Side-chain changes in a minibinder against a GNAT N-acetyltransferase

The target is a GNAT superfamily N-acetyltransferase from Nocardiopsaceae, or possibly one domain of it: MEITTLTAGEEGRARAVLAEAMSDDPVLTWLFPDPEDRARALPYAMGHFTALAMAAGQVLTAGGDRAASLWIVRGEGDGEPAADDPGGAGAAEALAPHVERLTALDGLLRARRPAAPHLYLSVIGVLPEARGQGLGGAMLARRLSDTALPAYLEASSPRSRALYLRHGFRPHGDPVRLPDGPDVFPMLRPAP

The starting design is a minibinder of 64 residues: MIIYRDQLEPKKRLKFNLKFFLAFLAGATKTHWKFNDGNDLIVFDFKSYEEAIEEIKETAKKLA

Folding the sequences together gives this model.
């Protein structure tokens, strides 16, 4: 099981994987219900999330770039965000129609996040043809073995929730209900 | 050159507002940010998270 930590300049590898892998994610489908809008928006969103993880955490790929995960180390005083525009021209047009759901999501998730320093799994995705091969679990095991912090995430499906339970995450309060959308499940893993 | 957010053209201002918002969605908490844009330094200095969210919504409505 090959797992790679990306370095500066390699962000495009994770952006490409996640833009495809996350296209059927229930939360992203709620954010961008029209498939054509979703296809346009995901590269910009994943590019920005990848840039933040590169600056404030780590970006992993697995299985020869068939899976990726974005990890953020959270605490007081976040670092400067990446200065470059990873989404390029057209980001405003792609995202502006969706700002109400984007800001609603942020407000709901922000209300549940731990205040104490923690490791955050921002995004994890496996290409459809590579699912069921343990790539997600391998990335979790690798990153979690390398931290002394508690870890936090918001699970977006029952299947992903089962994966996180096997890696020591436990429910962290009640589910978050998205308006006209799916539930999201905050989960916390205690510090080792 | 230092350029403050209220000095930006509306489309460019929204572009940076959305970059700032995506950092919030990924979990950032600070409300003042500096972005390099060539030889310019773009400054977004909000007093609160609520002010930032309100501006993002307002700029997006103006483009829609």
């Amino acid at each position: 099981m090959e797992i790679t930590t990306l370095t500066a300049g390699e962000e495009g590898r994770a952006r490409a994987v996640l833009a495809e892998a996350m296209s059927d994610d229930p939360v992203l489908t709620w954010l961008f219900p029209d498939p054509e809008d979703r296809a346009r928006a995901l590269p910009y969103a994943m590019g920005h999330f990848t840039a933040l993880a590169m600056a404030a955490g780590q970006v992993l790929t697995a299985g020869g770039d068939r899976a990726a995960s974005l990890w953020i180390v959270r605490g007081e005083g976040d670092g400067e965000p990446a200065a470059d525009d990873p989404g390029g021209a057209g980001a405003a047009e792609a995202l502006a129609p969706h700002v109400e759901r984007l800001t609603a999501l942020d407000g709901l998730l922000r209300a549940r996040r731990p205040a104490a320093p923690h490791l955050y799994l921002s995004v994890i995705g496996v290409l459809p043809e590579a699912r069921g091969q343990g790539l997600g679990g391998a990335m979790l095991a690798r990153r979690l073995s390398d931290t002394a912090l508690p870890a936090y995430l918001e699970a977006s499906s029952p299947r992903s929730r089962a994966l996180y339970l096997r890696h020591g995450f436990r429910p962290h309060g009640d589910p978050v209900r998205l308006p006209d959308g799916p539930d999201v499940f905050p989960m916390l893993r205690p510090a080792p | 050159m230092i350029i403050y957010r209220d000095q930006l053209e509306p489309k460019k201002r929204l572009k940076f507002n959305l970059k700032f918002f995506l950092a919030f969605l990924a979990g950032a908490t600070k409300t003042h940010w500096k972005f390099n844009d060539g030889n310019d330094l773009i400054v977004f200095d909000f007093k609160s998270y609520e002010e930032a969210i309100e501006e993002i919504k307002e700029t997006a409505k103006k483009l829609a």

The site is mostly helical. Target residues Phe49, Leu52, Leu95, Val99, Leu102 and Leu105 offer nonpolar surface, with His48, Thr103, several charged residues and an acidic loop alongside. In the starting design, the binder's first helix presents Leu18, Phe21, Leu22, Leu25 and Ala26 to this surface. Its second helix lays Tyr49, Ile53, Ile56, Lys57 and Ala60 along the target's stretch from Val99 to Arg110. All structures and binding outcomes here are computer predictions, and none has been measured.

The first mutant, I53H, is predicted to be harmless, with no clear gain over the starting design. The binder's Ile53 rests against target Thr103. Histidine keeps that contact and also reaches target Asp106, forming a hydrogen bond, but the binder's Tyr49 loses its own hydrogen bond and packing with that aspartate. One partner for Asp106 seems simply to replace another. The starting design remains the best design so far.

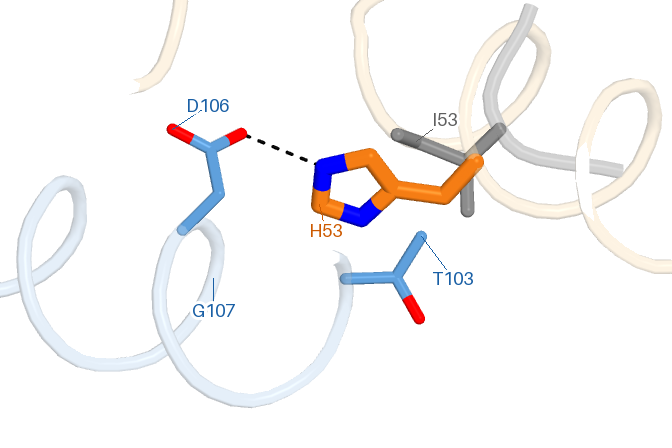
I53H beside target Thr103, Asp106 and Gly107, with the old side chain in gray, the new one in orange and target residues in blue. The close-ups each come from a single predicted structure, whose polar contacts are dashed; the description keeps to bonds found in a majority of the models.

With I53F at the same position, predicted binding is much weaker. The mutant cannot be placed reliably on the target, so what becomes of the contact with target Thr103 is unknown. Since histidine is tolerated, a ring as such is unlikely to be the problem; the larger, wholly nonpolar phenyl ring may fit poorly beside target Thr103 and Asp106. Isoleucine stays.

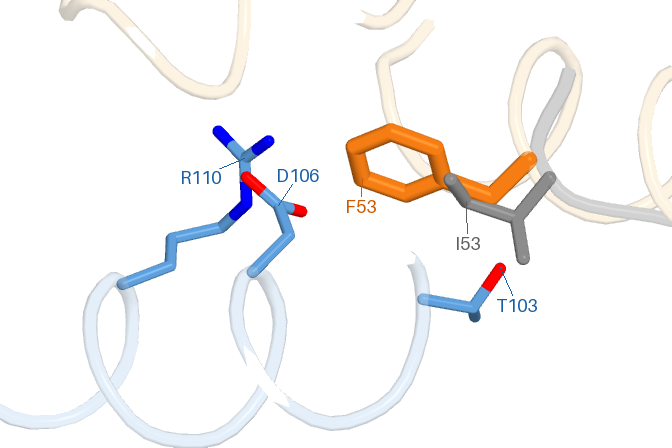
I53F with target Thr103, Asp106 and Arg110.

The next mutant pairs K57R with A60L on the second helix and is predicted to be harmful. Beforehand, the binder's Lys57 forms a salt bridge with target Glu100 and leans on Thr103, while its Ala60 meets target Val99. The mutant's position is too uncertain for new contacts to be read. Arginine preserves the charge, which makes the bulk of leucine a plausible cause, but the effects cannot be separated. Neither change is kept.

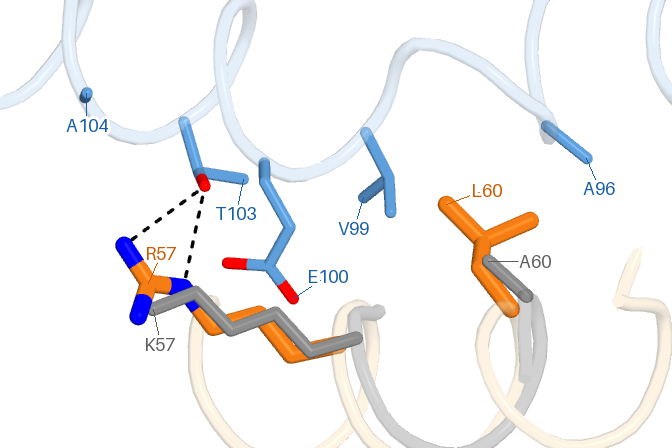
K57R and A60L with target Ala96, Val99, Glu100 and Thr103.

K34F, on the binder's second strand, leaves predicted binding about the same. The lysine only grazes target Glu80, and the phenylalanine finds no lasting partner. A nonpolar ring presumably has little to offer where it has no surface to cover, and it is not carried forward.

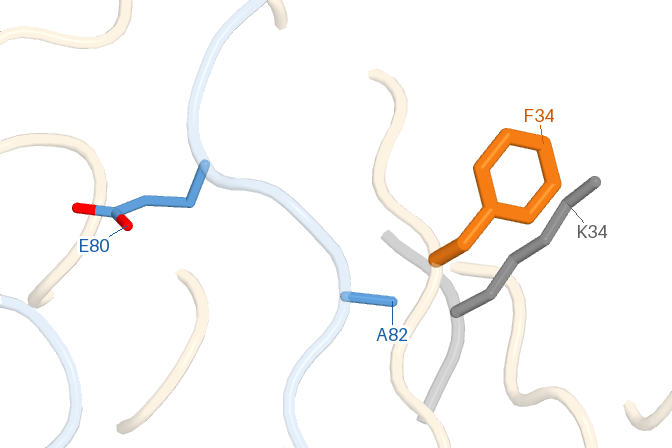
K34F near target Glu80 and Ala82.

A60G is predicted to be harmful. It removes the methyl group with which the binder's Ala60 meets target Val99, and no dependable bound arrangement emerges. Glycine also makes a helix more flexible, so the cost could come from lost packing, a less stable second helix, or both. Alanine is retained.

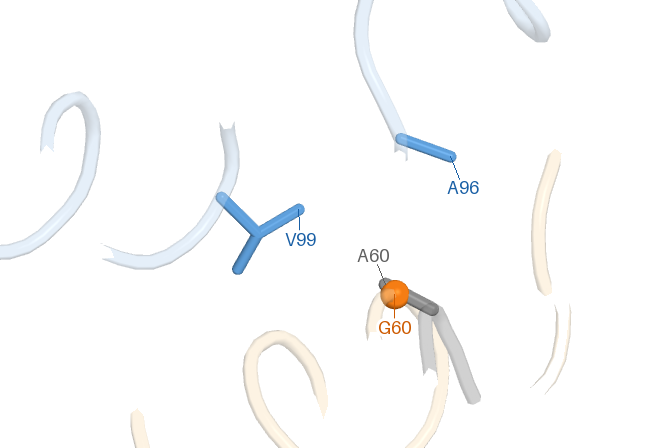
A60G with target Ala96 and Val99.

Combining L22N with Y49W makes predicted binding much weaker. In the best design so far, the binder's Leu22 lies against target His48, Phe49 and Leu95, and its Tyr49 hydrogen bonds to target Asp106 while touching Arg110. The mutant has no trustworthy placement. Asparagine puts a polar amide into largely nonpolar surroundings, and tryptophan trades the tyrosine hydroxyl for a wider ring system. Either could be responsible, and both are dropped.

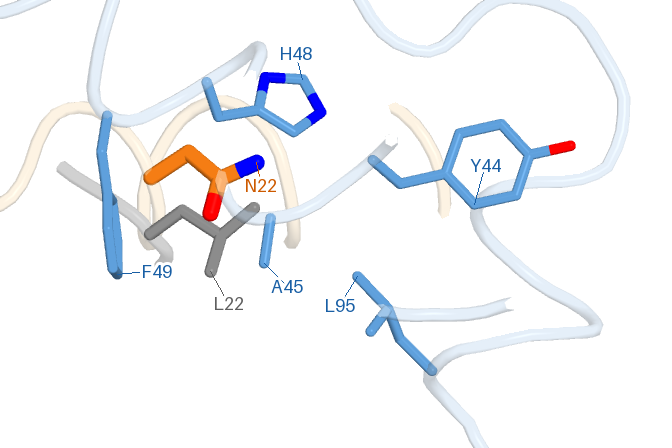
L22N, with the mutant laid onto the earlier design's pose, among target Tyr44, Ala45, His48, Phe49 and Leu95.

A mutant carrying both I53F and A60G is predicted to be very harmful. The changes alter the second helix where it meets target Thr103 and Val99, and again the complex is too uncertain to interpret. Each is unfavorable alone, and there is no sign that shrinking one side chain makes up for enlarging another two turns away. The pair is set aside.

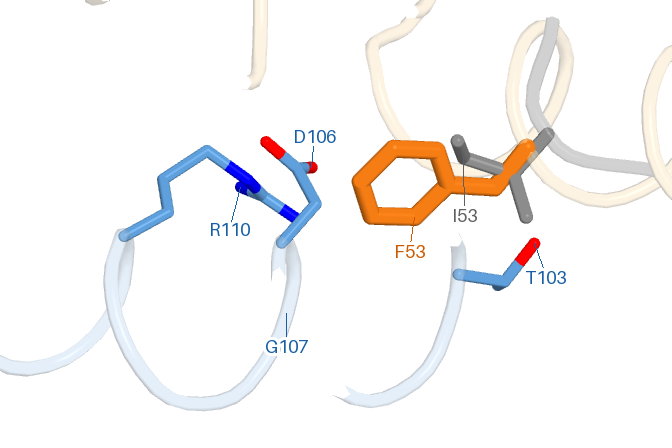
I53F in the double mutant, with target Thr103, Asp106, Gly107 and Arg110.

K30S, in the loop after the binder's first helix, is predicted to be harmless. The lysine brushes the target's acidic loop from Asp78 to Pro81, whereas serine only skims Asp78. Elsewhere, the binder's Ile56 loses contact with target Val99. The positive charge appears to contribute little in this loose arrangement, but removing it brings no benefit, so lysine stays.

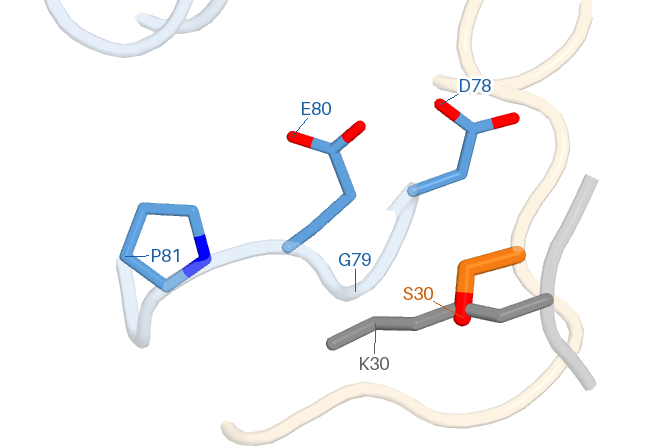
K30S beside target Asp78, Gly79, Glu80 and Pro81.

After L14E, on the first helix, predicted binding is essentially unchanged. Leucine sits at the fringe of target Ala92 and Ala96, and glutamate makes no consistent contact. The binder's Leu25, Tyr49 and Leu63 gain contacts with target Leu102, Gly107 and Ala92 respectively, while its Lys11 loses a salt bridge to target Glu93 and its Ile56 leaves target Val99. These shifts may cancel, and the starting design is still the best design so far.

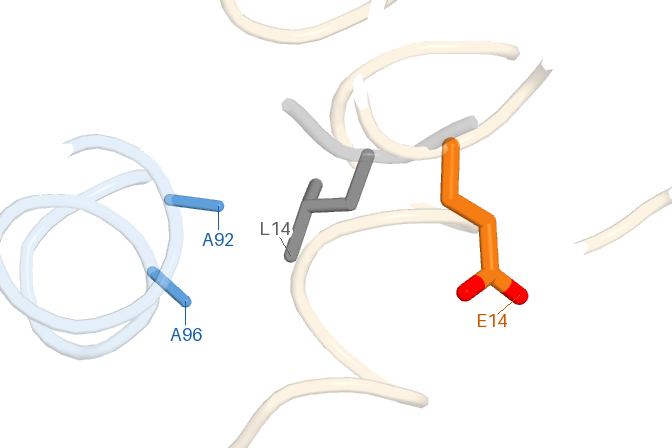
L14E near target Ala92 and Ala96.

Y49L, on the second helix, is predicted to be harmful. The binder's Tyr49 lies against target Asp106 and Arg110 and hydrogen bonds to the aspartate. Leucine is shorter and has no hydroxyl, so it probably suits this charged patch less well, though the mutant's placement is too doubtful to show what it touches. I53H gives up the same hydrogen bond without cost, but there histidine supplies a substitute. Tyrosine is kept.

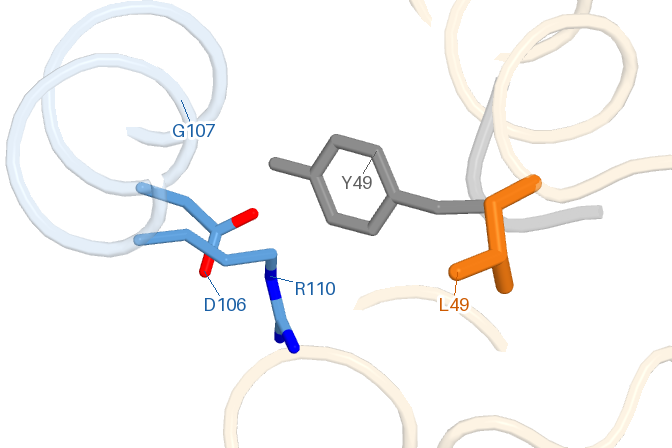
Y49L with target Asp106, Gly107 and Arg110.

With F21L, on the first helix, predicted binding is much stronger. The binder's Phe21 lies against target Leu102, Thr103 and Asp106; leucine keeps Leu102 and Thr103 and no longer reaches the aspartate. The binder's Leu25 now also meets target Leu102, although its Lys19 loses packing with target Asp85. A likely reading is that the ring is too bulky here, and that leucine lets the helix settle without pressing a nonpolar group against a carboxylate. This mutant becomes the best design so far.

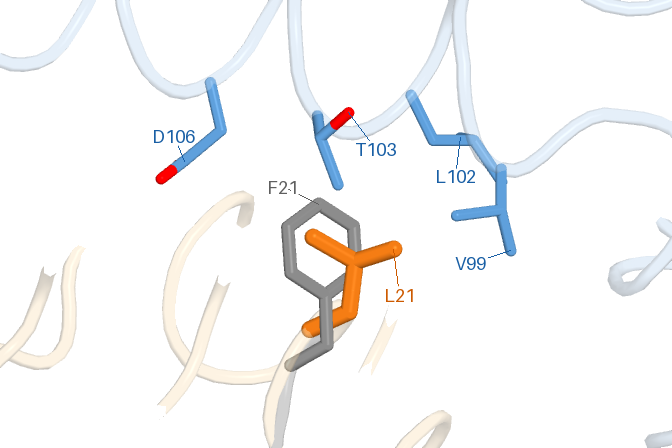
F21L with target Val99, Leu102, Thr103 and Asp106.

Adding F24D to that design gives weaker predicted binding. The binder's Phe24, on the first helix, makes a backbone hydrogen bond to target Arg113. Aspartate keeps it and adds a salt bridge with target Arg110, but also brings its negative charge close to target Asp106. Among other shifts, the binder's Leu25 and Ile56 lose their contacts with target Leu102 and Val99. Repulsion and lost packing may outweigh the new salt bridge, and phenylalanine stays.

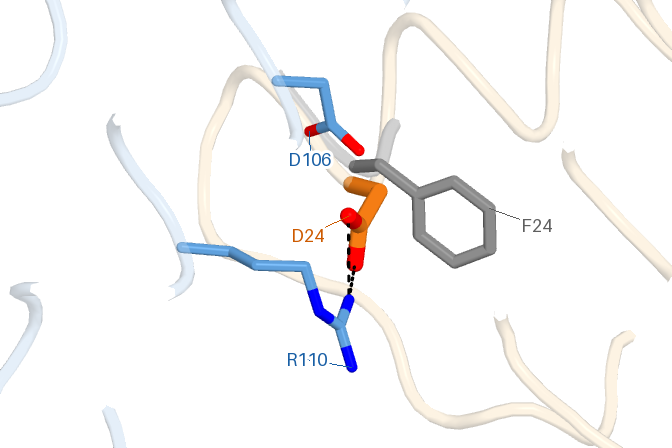
F24D with target Asp106 and Arg110.

L63V, at the end of the second helix, is predicted to be harmless. Neither leucine nor valine holds a lasting contact with the target in this setting, which fits the lack of effect. The binder's Ala23 picks up target Leu52 while its Leu25 lets go of target Leu102. The best design so far still carries F21L alone.

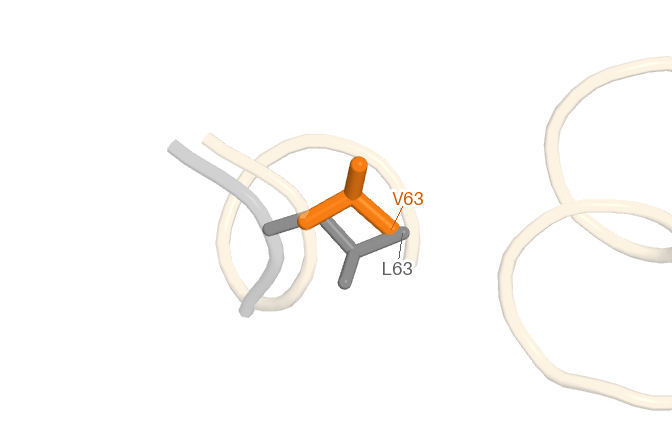
L63V, with no target residue near enough to be drawn.

L21H is predicted to be very harmful. Like the binder's Leu21, histidine lies against target Leu102 and Thr103; it also hydrogen bonds to their backbone and extends to Asp106. The binder's Leu25, meanwhile, loses target Leu102. The packing resembles that of the original phenylalanine, suggesting that a rigid ring fits this spot poorly, and burying a polar one may cost more than its hydrogen bonds return. Leucine is retained.

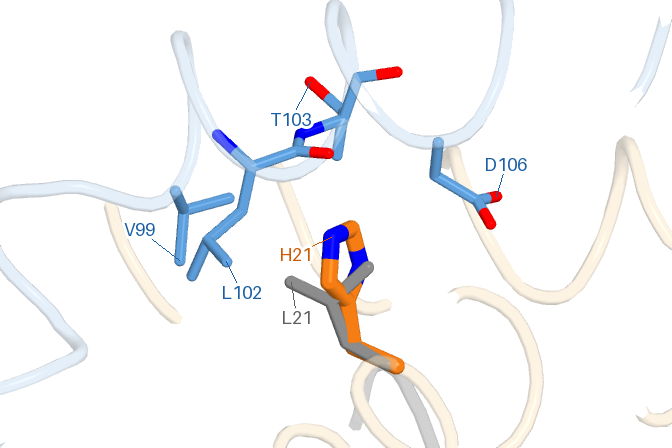
L21H with target Val99, Leu102, Thr103 and Asp106.

At the neighboring position, L22F makes predicted binding stronger. In the best design so far, the binder's Leu22 touches target Tyr44, Ala45, His48, Phe49 and Leu95. Phenylalanine gives up Tyr44, keeps the others and reaches Leu102. The binder's Leu14 and Ala60 gain packing with target Ala92 and Ala96, while its Lys19, Leu25 and Ala26 lose some. The larger ring plausibly fills this mostly nonpolar, partly aromatic pocket more fully. The change joins F21L in the best design so far.

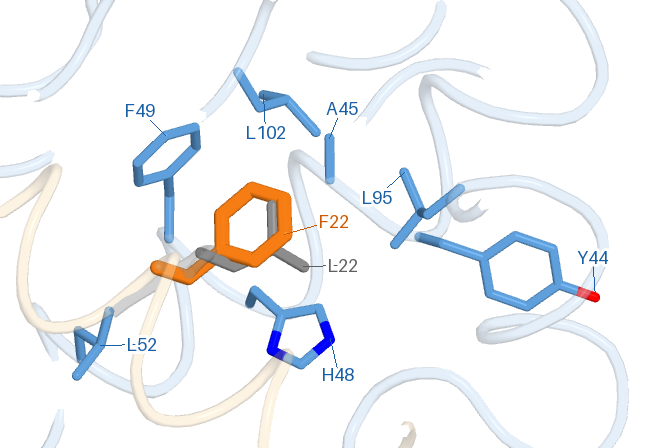
L22F among target Tyr44, Ala45, His48, Phe49, Leu95 and Leu102.

With A60I, predicted binding is weaker. Isoleucine meets the same target residues as the binder's Ala60, namely Ala96 and Val99. Some contacts appear elsewhere, but the binder's Leu21 loses target Thr103, its Phe22 loses target Leu102, and its Lys11 loses the salt bridge with target Glu93. The branched side chain may wedge the second helix outward and disturb the seating of the first. Since glycine is also unfavorable, alanine appears to match the available space, and it stays.

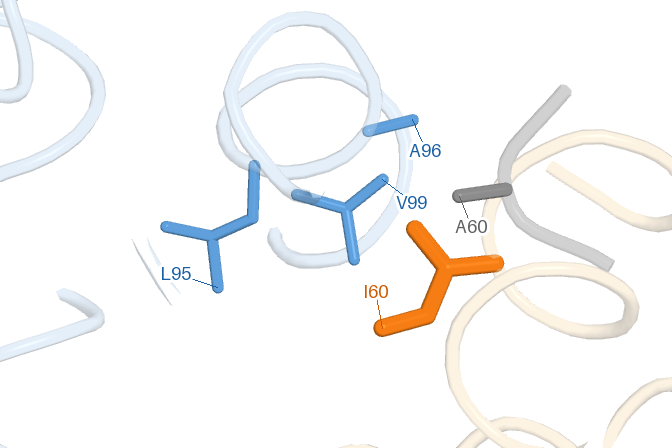
A60I with target Leu95, Ala96 and Val99.

E55D together with L63V, both on the second helix, is predicted to be helpful. Binder position 55 has no regular contact with the target as either glutamate or aspartate. The binder's Leu63, which by now touches target Ala92, gives way to a valine lying against Glu93 and Ala96. Its Ala26 also gains target Leu52, and its Leu18 loses target Ala92. Valine may seat the helix end better, but L63V alone is neutral before Phe22 is present, and E55D could act through the binder's own structure, so neither can take the credit. Both enter the best design so far.

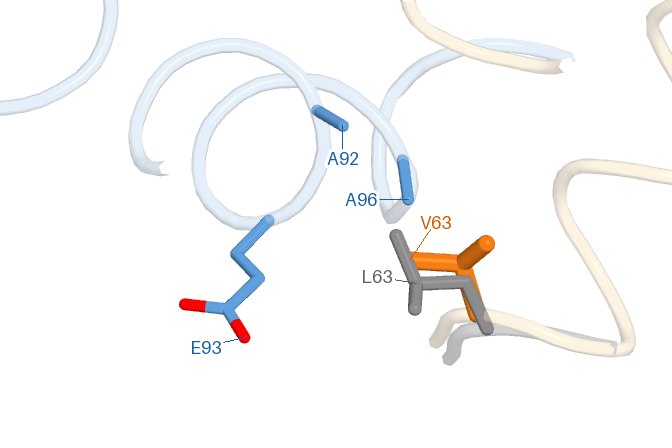
L63V in the double mutant, with target Ala92, Glu93 and Ala96.

A26S, at the end of the first helix, leaves predicted binding about where it is. The binder's Ala26 rests on target Leu52 and makes a backbone hydrogen bond to Arg74. Serine only brushes these and their neighbors, including Phe49 and Tyr120, while the binder's Gly27 takes over the bond to target Arg74. That handover may explain why a small polar group is tolerated. Alanine is kept.

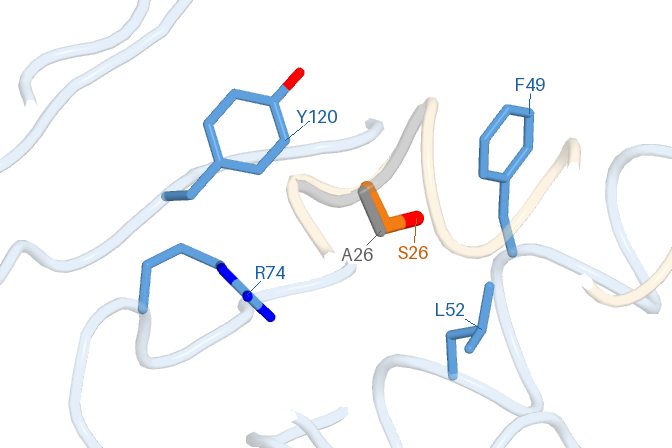
A26S with target Phe49, Leu52, Arg74 and Tyr120.

The best design overall carries F21L, L22F, E55D and L63V, with a confidently modelled interface and much stronger predicted binding than the starting design: MIIYRDQLEPKKRLKFNLKFLFAFLAGATKTHWKFNDGNDLIVFDFKSYEEAIEDIKETAKKVA

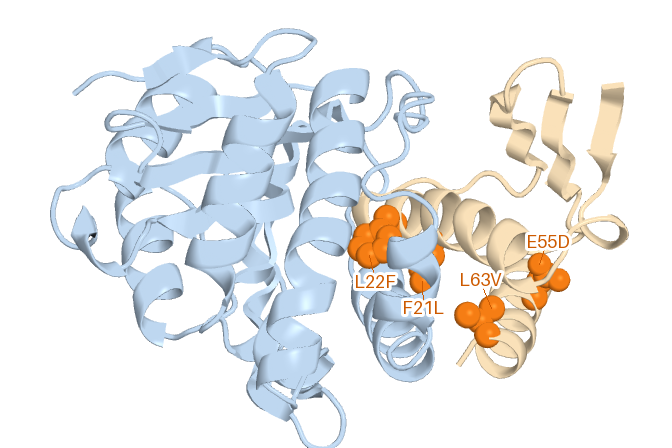
The whole final complex, with the target in pale blue, the binder in pale orange and the side chains that differ from the start as orange spheres.

The predictions favor a binder whose first helix covers the target's nonpolar surface with carefully sized side chains. Binder position 21 does best with leucine against target Leu102 and Thr103, and far less well with either ring tried. Position 22 benefits from phenylalanine among target His48, Phe49, Leu95 and Leu102. The binder's Leu14, Leu18 and Leu25 extend this face, and position 26 accepts alanine or serine, near backbone hydrogen bonds to target Arg74 and Arg113.

On the binder's second helix, the predictions favor Tyr49 beside target Asp106 and Arg110, isoleucine or histidine at position 53 against target Thr103, and Ala60 against target Ala96 and Val99. The binder's Asp55 and Val63 are supported only as a pair. Its Lys11 and Lys57 form salt bridges with target Glu93 and Glu100, though neither is tested alone, and positions 14, 30 and 34 tolerate the changes tried in the starting design. The predictions argue against phenylalanine at 53, leucine at 49, glycine or a bulky residue at 60, and a negative charge at 24 near target Asp106. Extra hydrogen bonds and salt bridges do not by themselves strengthen predicted binding; the clearest gains come from nonpolar side chains that appear to fit the space.